# Editing a nanobody against a SET domain methyltransferase

The target is a SET domain-containing protein-lysine N-methyltransferase from an Alphaproteobacteria bacterium.

Target sequence: MLLVPTQVRPSSIQGLGLFSTAPIAKGTITWTFNPHFDLVFTVAQVEAMPPIQKALLRHHGYLSTALGKFVFCVDDARFWNHSSDCNNGEILLPGEIEASNVALRDIAAGEELTVDYRTFDGKDSDAGASWLTR

Starting nanobody: QVQLVESGGGLVQAGGSLRLSCGASGTSSTIYLMGWYRQASGKQRELVASILNDGSTYYADSVKGRFTISRDNAKNTVYLQMNSLKPEDTAVYYCKAILLADNRVYDYWGQGTQVTVSS

This is the structural model for those sequences.
Amino acid sequence: MLLVPTQVRPSSIQGLGLFSTAPIAKGTITWTFNPHFDLVFTVAQVEAMPPIQKALLRHHGYLSTALGKFVFCVDDARFWNHSSDCNNGEILLPGEIEASNVALRDIAAGEELTVDYRTFDGKDSDAGASWLTR
Amino acid sequence: QVQLVESGGGLVQAGGSLRLSCGASGTSSTIYLMGWYRQASGKQRELVASILNDGSTYYADSVKGRFTISRDNAKNTVYLQMNSLKPEDTAVYYCKAILLADNRVYDYWGQGTQVTVSS
Repeated sequence: MLLVPTQVRPSSIQGLGLFSTAPIAKGTITWTFNPHFDLVFTVAQVEAMPPIQKALLRHHGYLSTALGKFVFCVDDARFWNHSSDCNNGEILLPGEIEASNVALRDIAAGEELTVDYRTFDGKDSDAGASWLTR
Repeated sequence: QVQLVESGGGLVQAGGSLRLSCGASGTSSTIYLMGWYRQASGKQRELVASILNDGSTYYADSVKGRFTISRDNAKNTVYLQMNSLKPEDTAVYYCKAILLADNRVYDYWGQGTQVTVSS
């Protein structure tokens, strides 16, 4: 679930991207997992999905290692792009099972929000698909 | 690189007190999160207490009201005041620090300090 005001725009990185509409201070939690807001699917549920729904989940969702389940962000967080020069990082806050996103520096209004997917921890899934793993 | 040095562990009788300290060196930046974990023999490491650079605190339920975490941002040092100690508080206590870098979150751990509470 997004915790900061954003909009979706064409990205210079790829496709659509997630852009801040307000200044964000370093150390702000910009995204957190909310089990009452974000959708969660078991491996069995994903395997039972029609191909169209699996393709949507593969495009916008991720496999959570901590939950052992697939997560689909129902808000615009699903448009978060990768960059090696990212402005957000993954942090496991006290008492959390699923990691949150934290601003690594001050972020201007209108700046694209990015994360480095290569810093995500994950195990390979035997589902036979290349999933973004977090 | 950041190095964490713990001190203040030792042997104490039940009902006694100890104060743990952990200093961070190797950075001029304020550490984002500092905290304490503990590991009893044959158990998993568990979070005890943590404190953010803004002073926000977290405590495990087992230590609430007995332990107090504090920090000195200028020295990048975290303290754990442990009062009313119980034999079940016996563990190796580890300092943890989280530093926010330009493009990454870094986690650092200390070597640990033994706390033993005798009945």

The target site consists mostly of loops, including K26–G27, S84–C86 and L92–G95, with strand segments G89–I91 and V102–A103 and the helical residue T119. Numbering runs sequentially along each chain, without an antibody scheme.

All structures and outcomes here are a model's predictions, and none was measured in a laboratory. Each trial edits the nanobody and is compared with the incumbent, the best design so far.

## Trial 1: Y32F and A101Y

Q: Binder Y32, in CDR1, hydrogen-bonds to the backbone of target G27 and rests against target G27 and I91. Binder A101, in CDR3, grazes target L104. What follows from Y32F with A101Y?

A: The pair underperforms badly in silico, and the model cannot place the binder reliably. Removing a hydroxyl or adding a bulky ring could each be responsible.

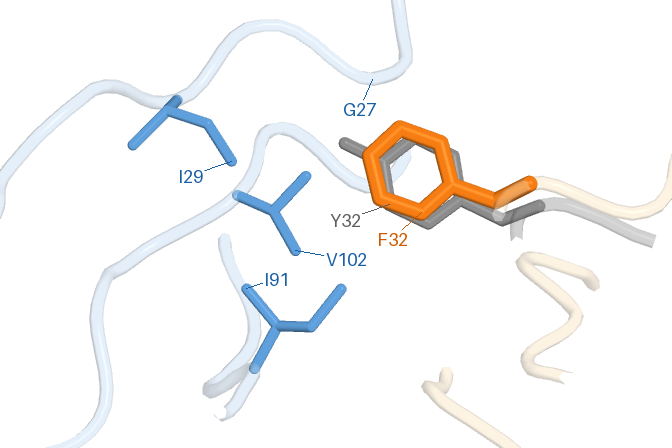
Y32F beside target G27, I29, I91 and V102, with the old side chain gray, the new one orange and target residues blue. These views use one predicted model apiece and draw its polar contacts as dashes; the description keeps to bonds found in a majority of the models.

## Trial 2: L33I

Q: Binder L33, in CDR1, lies against target P94. How does its isomer fare in L33I?

A: The edit is predicted to improve binding and joins the incumbent. I33 only brushes target I91 and P94, but binder Y32 gains contact with target V102, binder S50 with target P94, and binder Y58 with target G95. Branching nearer the backbone may let these neighbors settle closer.

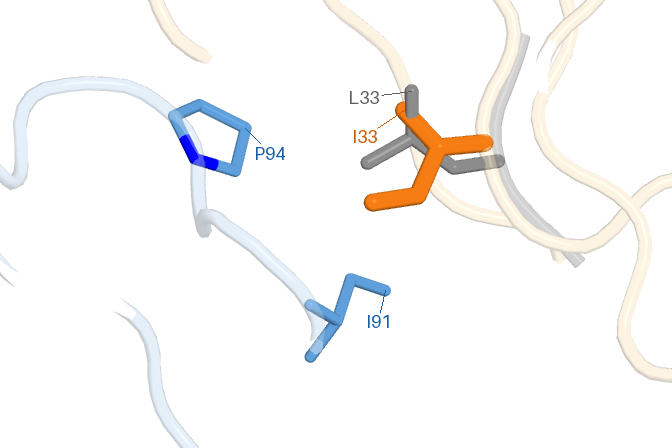
L33I with target I91 and P94.

## Trial 3: D102S

Q: Binder D102, in CDR3, has no consistent target contact in the incumbent. What does D102S do?

A: It is predicted to diminish binding sharply. S102 skims target C86 and L104, which does not explain the loss. Aspartate may help shape the loop.

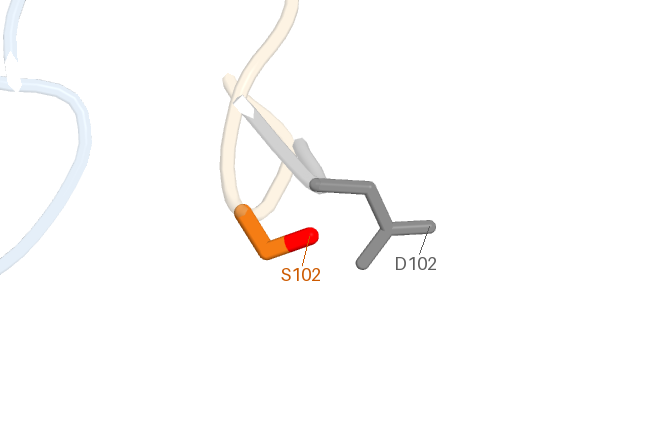
D102S, with no target residue close enough to draw.

## Trial 4: N103D

Q: Binder N103, in CDR3, lightly touches target S84, D85, C86 and L104. Does adding a charge with N103D matter?

A: Predicted binding is essentially unchanged, so the incumbent stays. D103 still grazes target C86 and L104. Binder V105 gains contact with target I91 while binder L100 loses target L104, shifts that may offset each other.

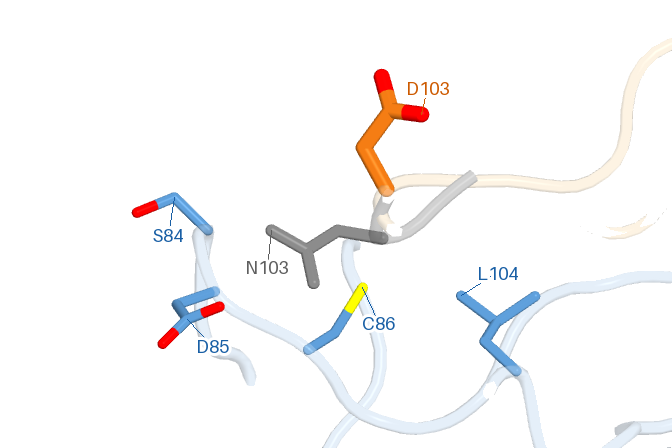
N103D with target S84, D85, C86 and L104.

## Trial 5: S50T and L52I

Q: In CDR2, binder S50 sits against target P94 and binder L52 grazes it. What comes of S50T with L52I?

A: Together they are predicted to impair binding severely. T50 keeps its contact with target P94, while I52 has no lasting one. Two new β-branched side chains may fit poorly here, but their effects cannot be separated.

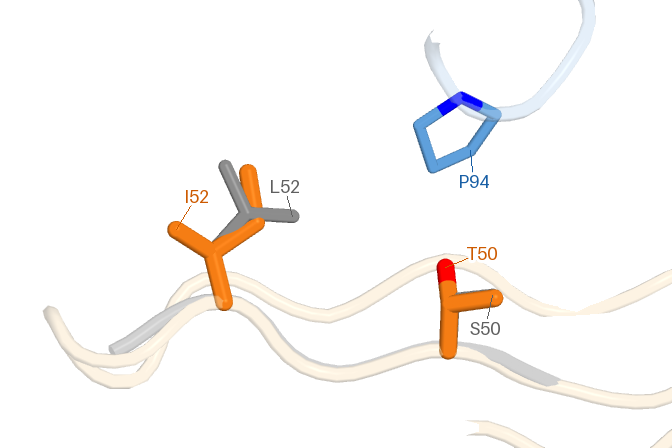
S50T and L52I with target P94.

## Trial 6: Y32F and Y58G

Q: Binder Y32 hydrogen-bonds to target G27 and contacts target G27, I91 and V102. Binder Y58, in CDR2, covers target P94 and G95. How do Y32F and Y58G fare together?

A: The variant falls far short of the incumbent in silico, with no dependable binding arrangement. It removes a hydroxyl at one site and a whole ring at another, and either could matter.

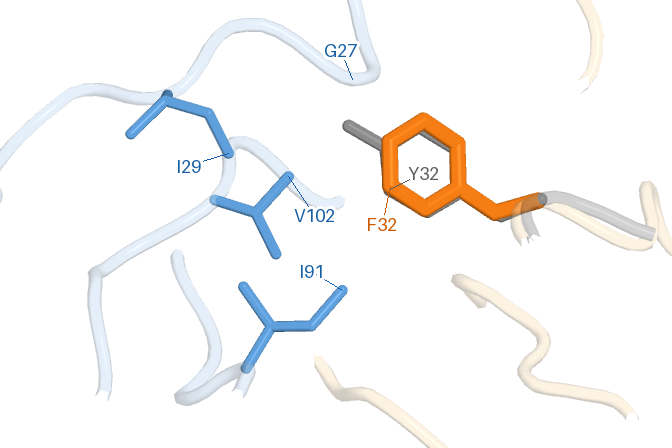
Y32F laid onto the earlier design's pose, with target G27, I29, I91 and V102.

## Trial 7: Y32W and R104F

Q: Binder Y32 has those same contacts, and binder R104, in CDR3, brushes target L104. What happens with Y32W and R104F?

A: A large loss of binding is predicted, and the model settles on no clear complex. Tryptophan may be too large for the tyrosine's place, or losing arginine's charge may be costly.

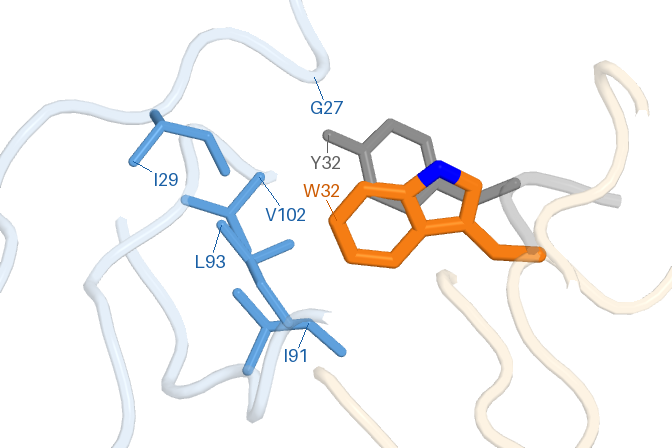
Y32W with target G27, I29, I91, L93 and V102.

## Trial 8: Y58S and R104K

Q: Binder Y58 lies over target P94 and G95, while binder R104 just reaches target L104. What is the effect of Y58S with R104K?

A: This combination underperforms heavily in silico and leaves the binder's placement uncertain. Lysine preserves the charge, so the missing ring is the likelier cause, though neither edit is isolated.

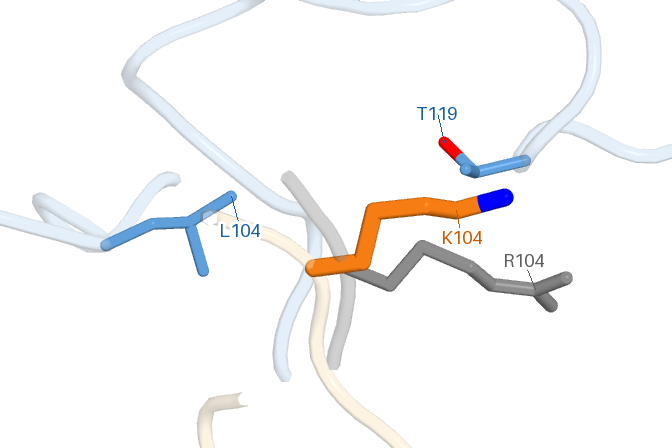
R104K laid onto the earlier design's pose, with target L104 and T119.

## Trial 9: Y58G

Q: Binder Y58 contacts target P94 and G95. What does Y58G do alone?

A: Predicted binding drops steeply, again without a reliable complex. Aromatic rings stack well against proline, and losing that surface is a plausible cause. This edit could account for trial 6 without any contribution from Y32F.

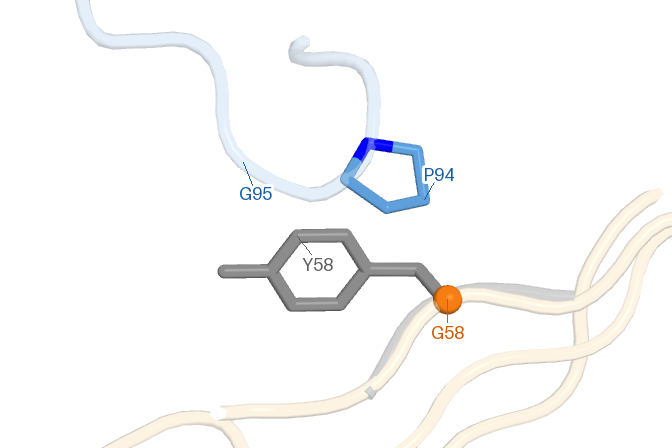
Y58G laid onto the earlier design's pose, with target P94 and G95.

## Trial 10: A101Y

Q: Binder A101 makes no regular target contact in the incumbent. How does A101Y fare alone?

A: It is predicted to impair binding greatly. Y101 finds no stable partner, although binder N103 gains a hydrogen bond to target D85. The contacts leave the loss unexplained, but this edit may also have been enough to cause the result of trial 1.

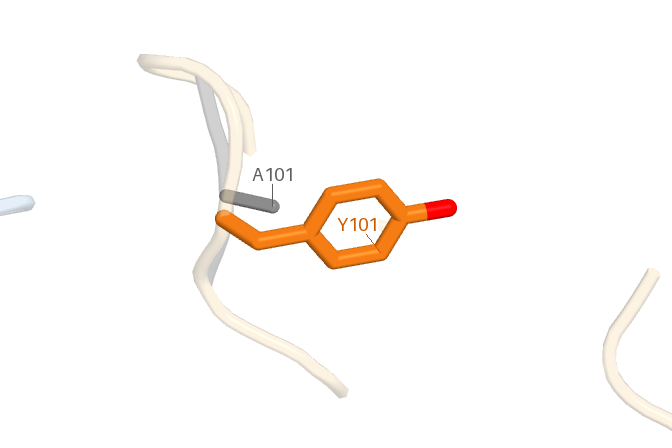
A101Y, with no target residue near enough to draw.

## Trial 11: I33E and R104K

Q: Binder I33 skims target I91 and P94, and binder R104 skims target L104. What results from I33E with R104K?

A: The pair is predicted to diminish binding drastically, and no convincing complex emerges. A carboxylate beside two nonpolar residues is probably unfavorable, though R104K may contribute.

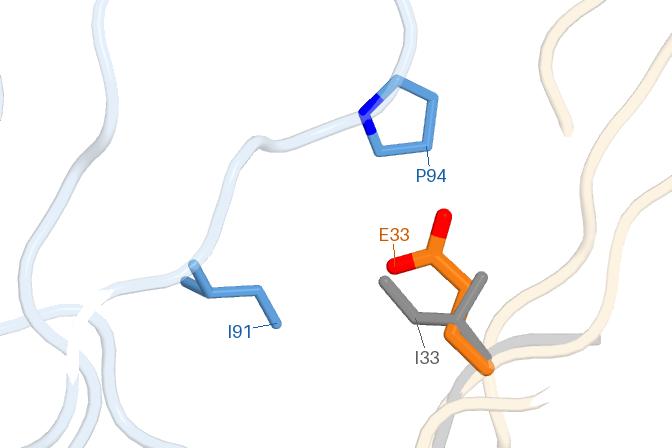
I33E laid onto the earlier design's pose, with target I91 and P94.

## Trial 12: S28D and I98A

Q: Binder S28, in CDR1, has no persistent target contact, and binder I98, in CDR3, grazes target I91. What do S28D and I98A do together?

A: The variant outperforms the incumbent in silico, and both edits are carried forward. D28 stays clear of the target, and A98 still grazes target I91. Binder I33 and V105 now press against target I91, and binder L52 against target P94. The smaller alanine may allow a closer fit, but neither edit can claim the gain alone.

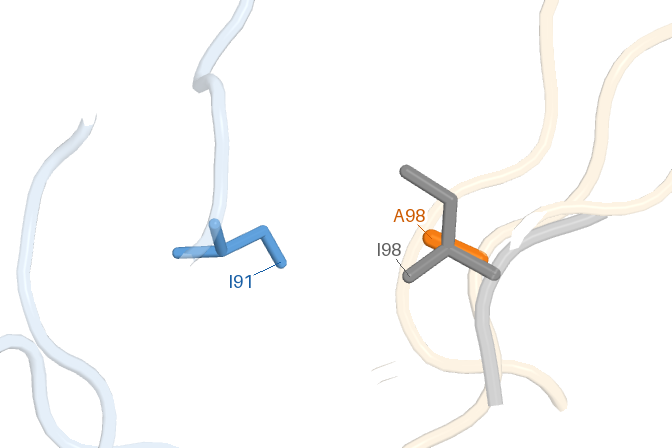
I98A with target I91.

## Trial 13: L100F

Q: Binder L100, in CDR3, nestles among target K26, V102 and L104. What happens with the larger ring of L100F?

A: Binding is predicted to be much weaker, with no trustworthy placement of the binder. The space seems to suit leucine's shape, and a rigid ring may not fit.

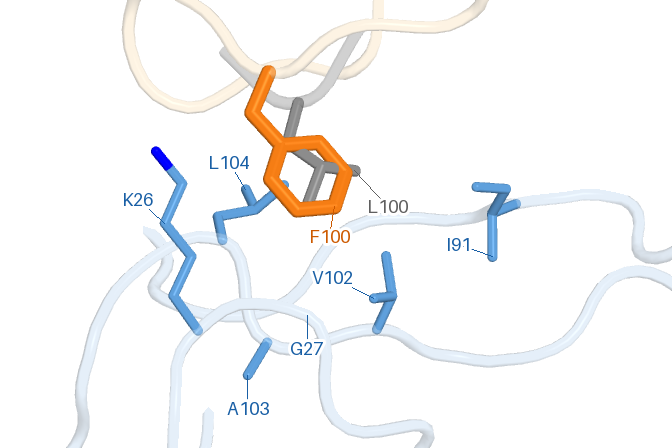
L100F with target K26, G27, I91, V102, A103 and L104.

## Trial 14: I33L

Q: Binder I33 now rests against target I91. How does restoring leucine with I33L fare?

A: The reversal underperforms in silico. L33 contacts target P94 instead, and binder L52 loses its contact with that proline. As in trial 2, isoleucine appears to leave its neighbors a better fit.

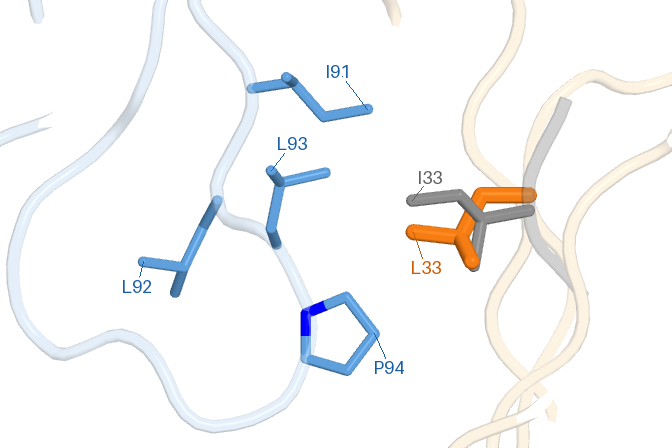
I33L with target I91, L92, L93 and P94.

## Trial 15: L52I

Q: Binder L52 now leans on target P94. What does L52I do alone?

A: It performs about as well as the incumbent in silico and is not kept. I52 lacks a consistent target contact, so leucine's contact seems dispensable. This points toward S50T, or the pairing, in trial 5, although the incumbent has since changed.

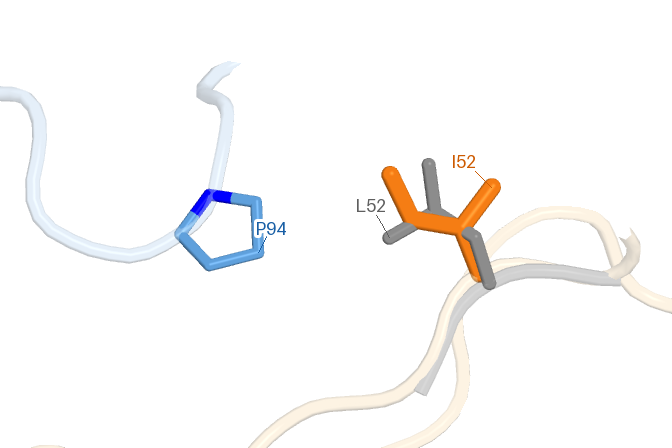
L52I with target P94.

## Trial 16: L100I and R104H

Q: Binder L100 contacts target K26, V102 and L104, and binder R104 now lies against target T119. What follows from L100I with R104H?

A: These edits are predicted to impair binding substantially. Both new residues keep the same partners, but binder Y32 loses contact with target V102. Altered packing or histidine's weaker charge could be responsible.

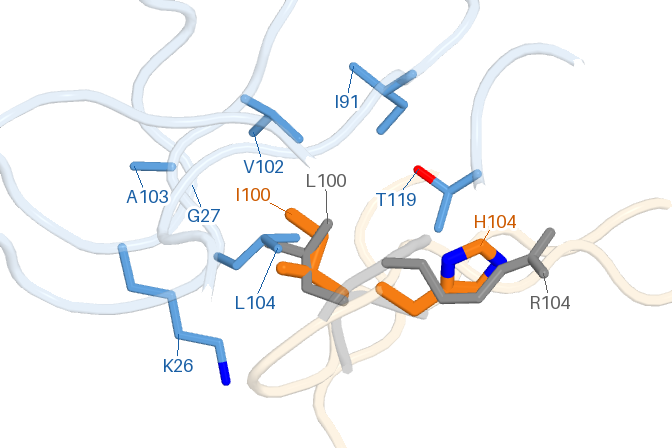
L100I and R104H with target K26, G27, I91, V102, A103, L104 and T119.

## Trial 17: V105I

Q: Binder V105, in CDR3, sits against target I91. What does the extra carbon of V105I do?

A: It is predicted to diminish binding markedly, and the model finds no secure fit. There may be no room for a longer side chain against this strand.

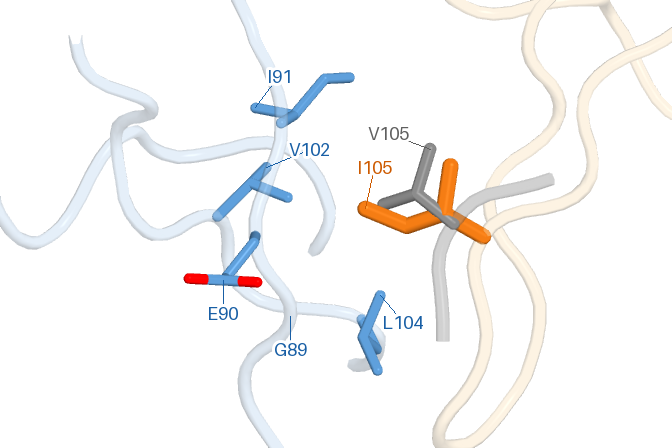
V105I with target G89, E90, I91, V102 and L104.

## Trial 18: L100I

Q: Binder L100 is flanked by target K26, V102 and L104. How does L100I fare alone?

A: In silico, it underperforms by a wide margin. I100 keeps those partners and adds a backbone hydrogen bond to target K26, and binder N103 gains a hydrogen bond to the backbone of target C86. Yet binder Y32 again loses target V102, suggesting that isoleucine's shape disturbs nearby packing. This edit could explain trial 16, leaving R104H unresolved.

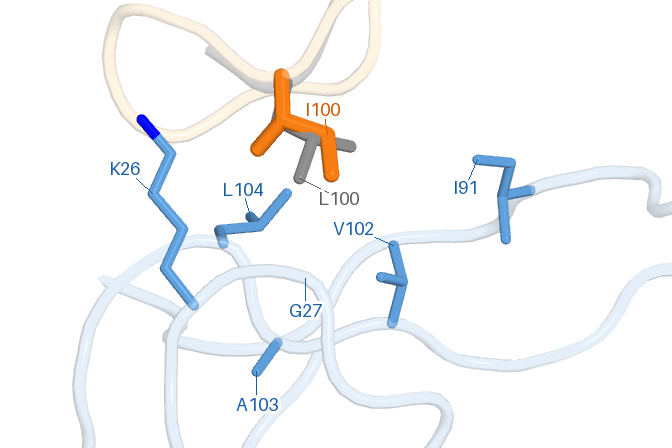
L100I with target K26, G27, I91, V102, A103 and L104.

## The final design

The best design comes from trial 12 and carries S28D, L33I and I98A. It far outperforms the starting nanobody in silico, although its predicted interface is only moderately confident.

Final sequence: QVQLVESGGGLVQAGGSLRLSCGASGTDSTIYIMGWYRQASGKQRELVASILNDGSTYYADSVKGRFTISRDNAKNTVYLQMNSLKPEDTAVYYCKAALLADNRVYDYWGQGTQVTVSS

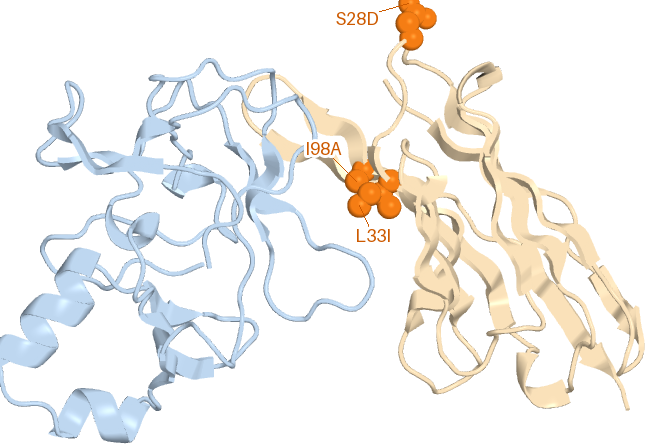
The final complex, with the target pale blue, the binder pale orange and side chains that differ from the start as orange spheres.

## What this target wants from a binder

The predictions favor closely fitted, largely nonpolar contacts. Around target P94 and G95, they favor the ring of binder Y58, with binder S50, L52 and framework L47 also meeting the proline. At target I91, they favor isoleucine over leucine at binder 33, and valine over isoleucine at binder 105. Among target K26, V102 and L104, binder 100 does best as leucine.

Binder Y32 supplies a hydrogen bond to target G27, and binder R104 contacts target T119. Both are reasonable to keep, though neither was edited alone. Binder D28 and A98 are favored as a pair, while N103D and L52I make little predicted difference.

The predictions argue against stripping the ring from binder 58, enlarging binder 100 or 105, or β-branching at binder 100, and more tentatively against a negative charge at binder 33. They also favor keeping binder A101 and D102, despite their lack of lasting target contacts. Extra hydrogen bonds do not guarantee a predicted gain here: both favorable trials instead bring neighboring side chains into closer contact with the target.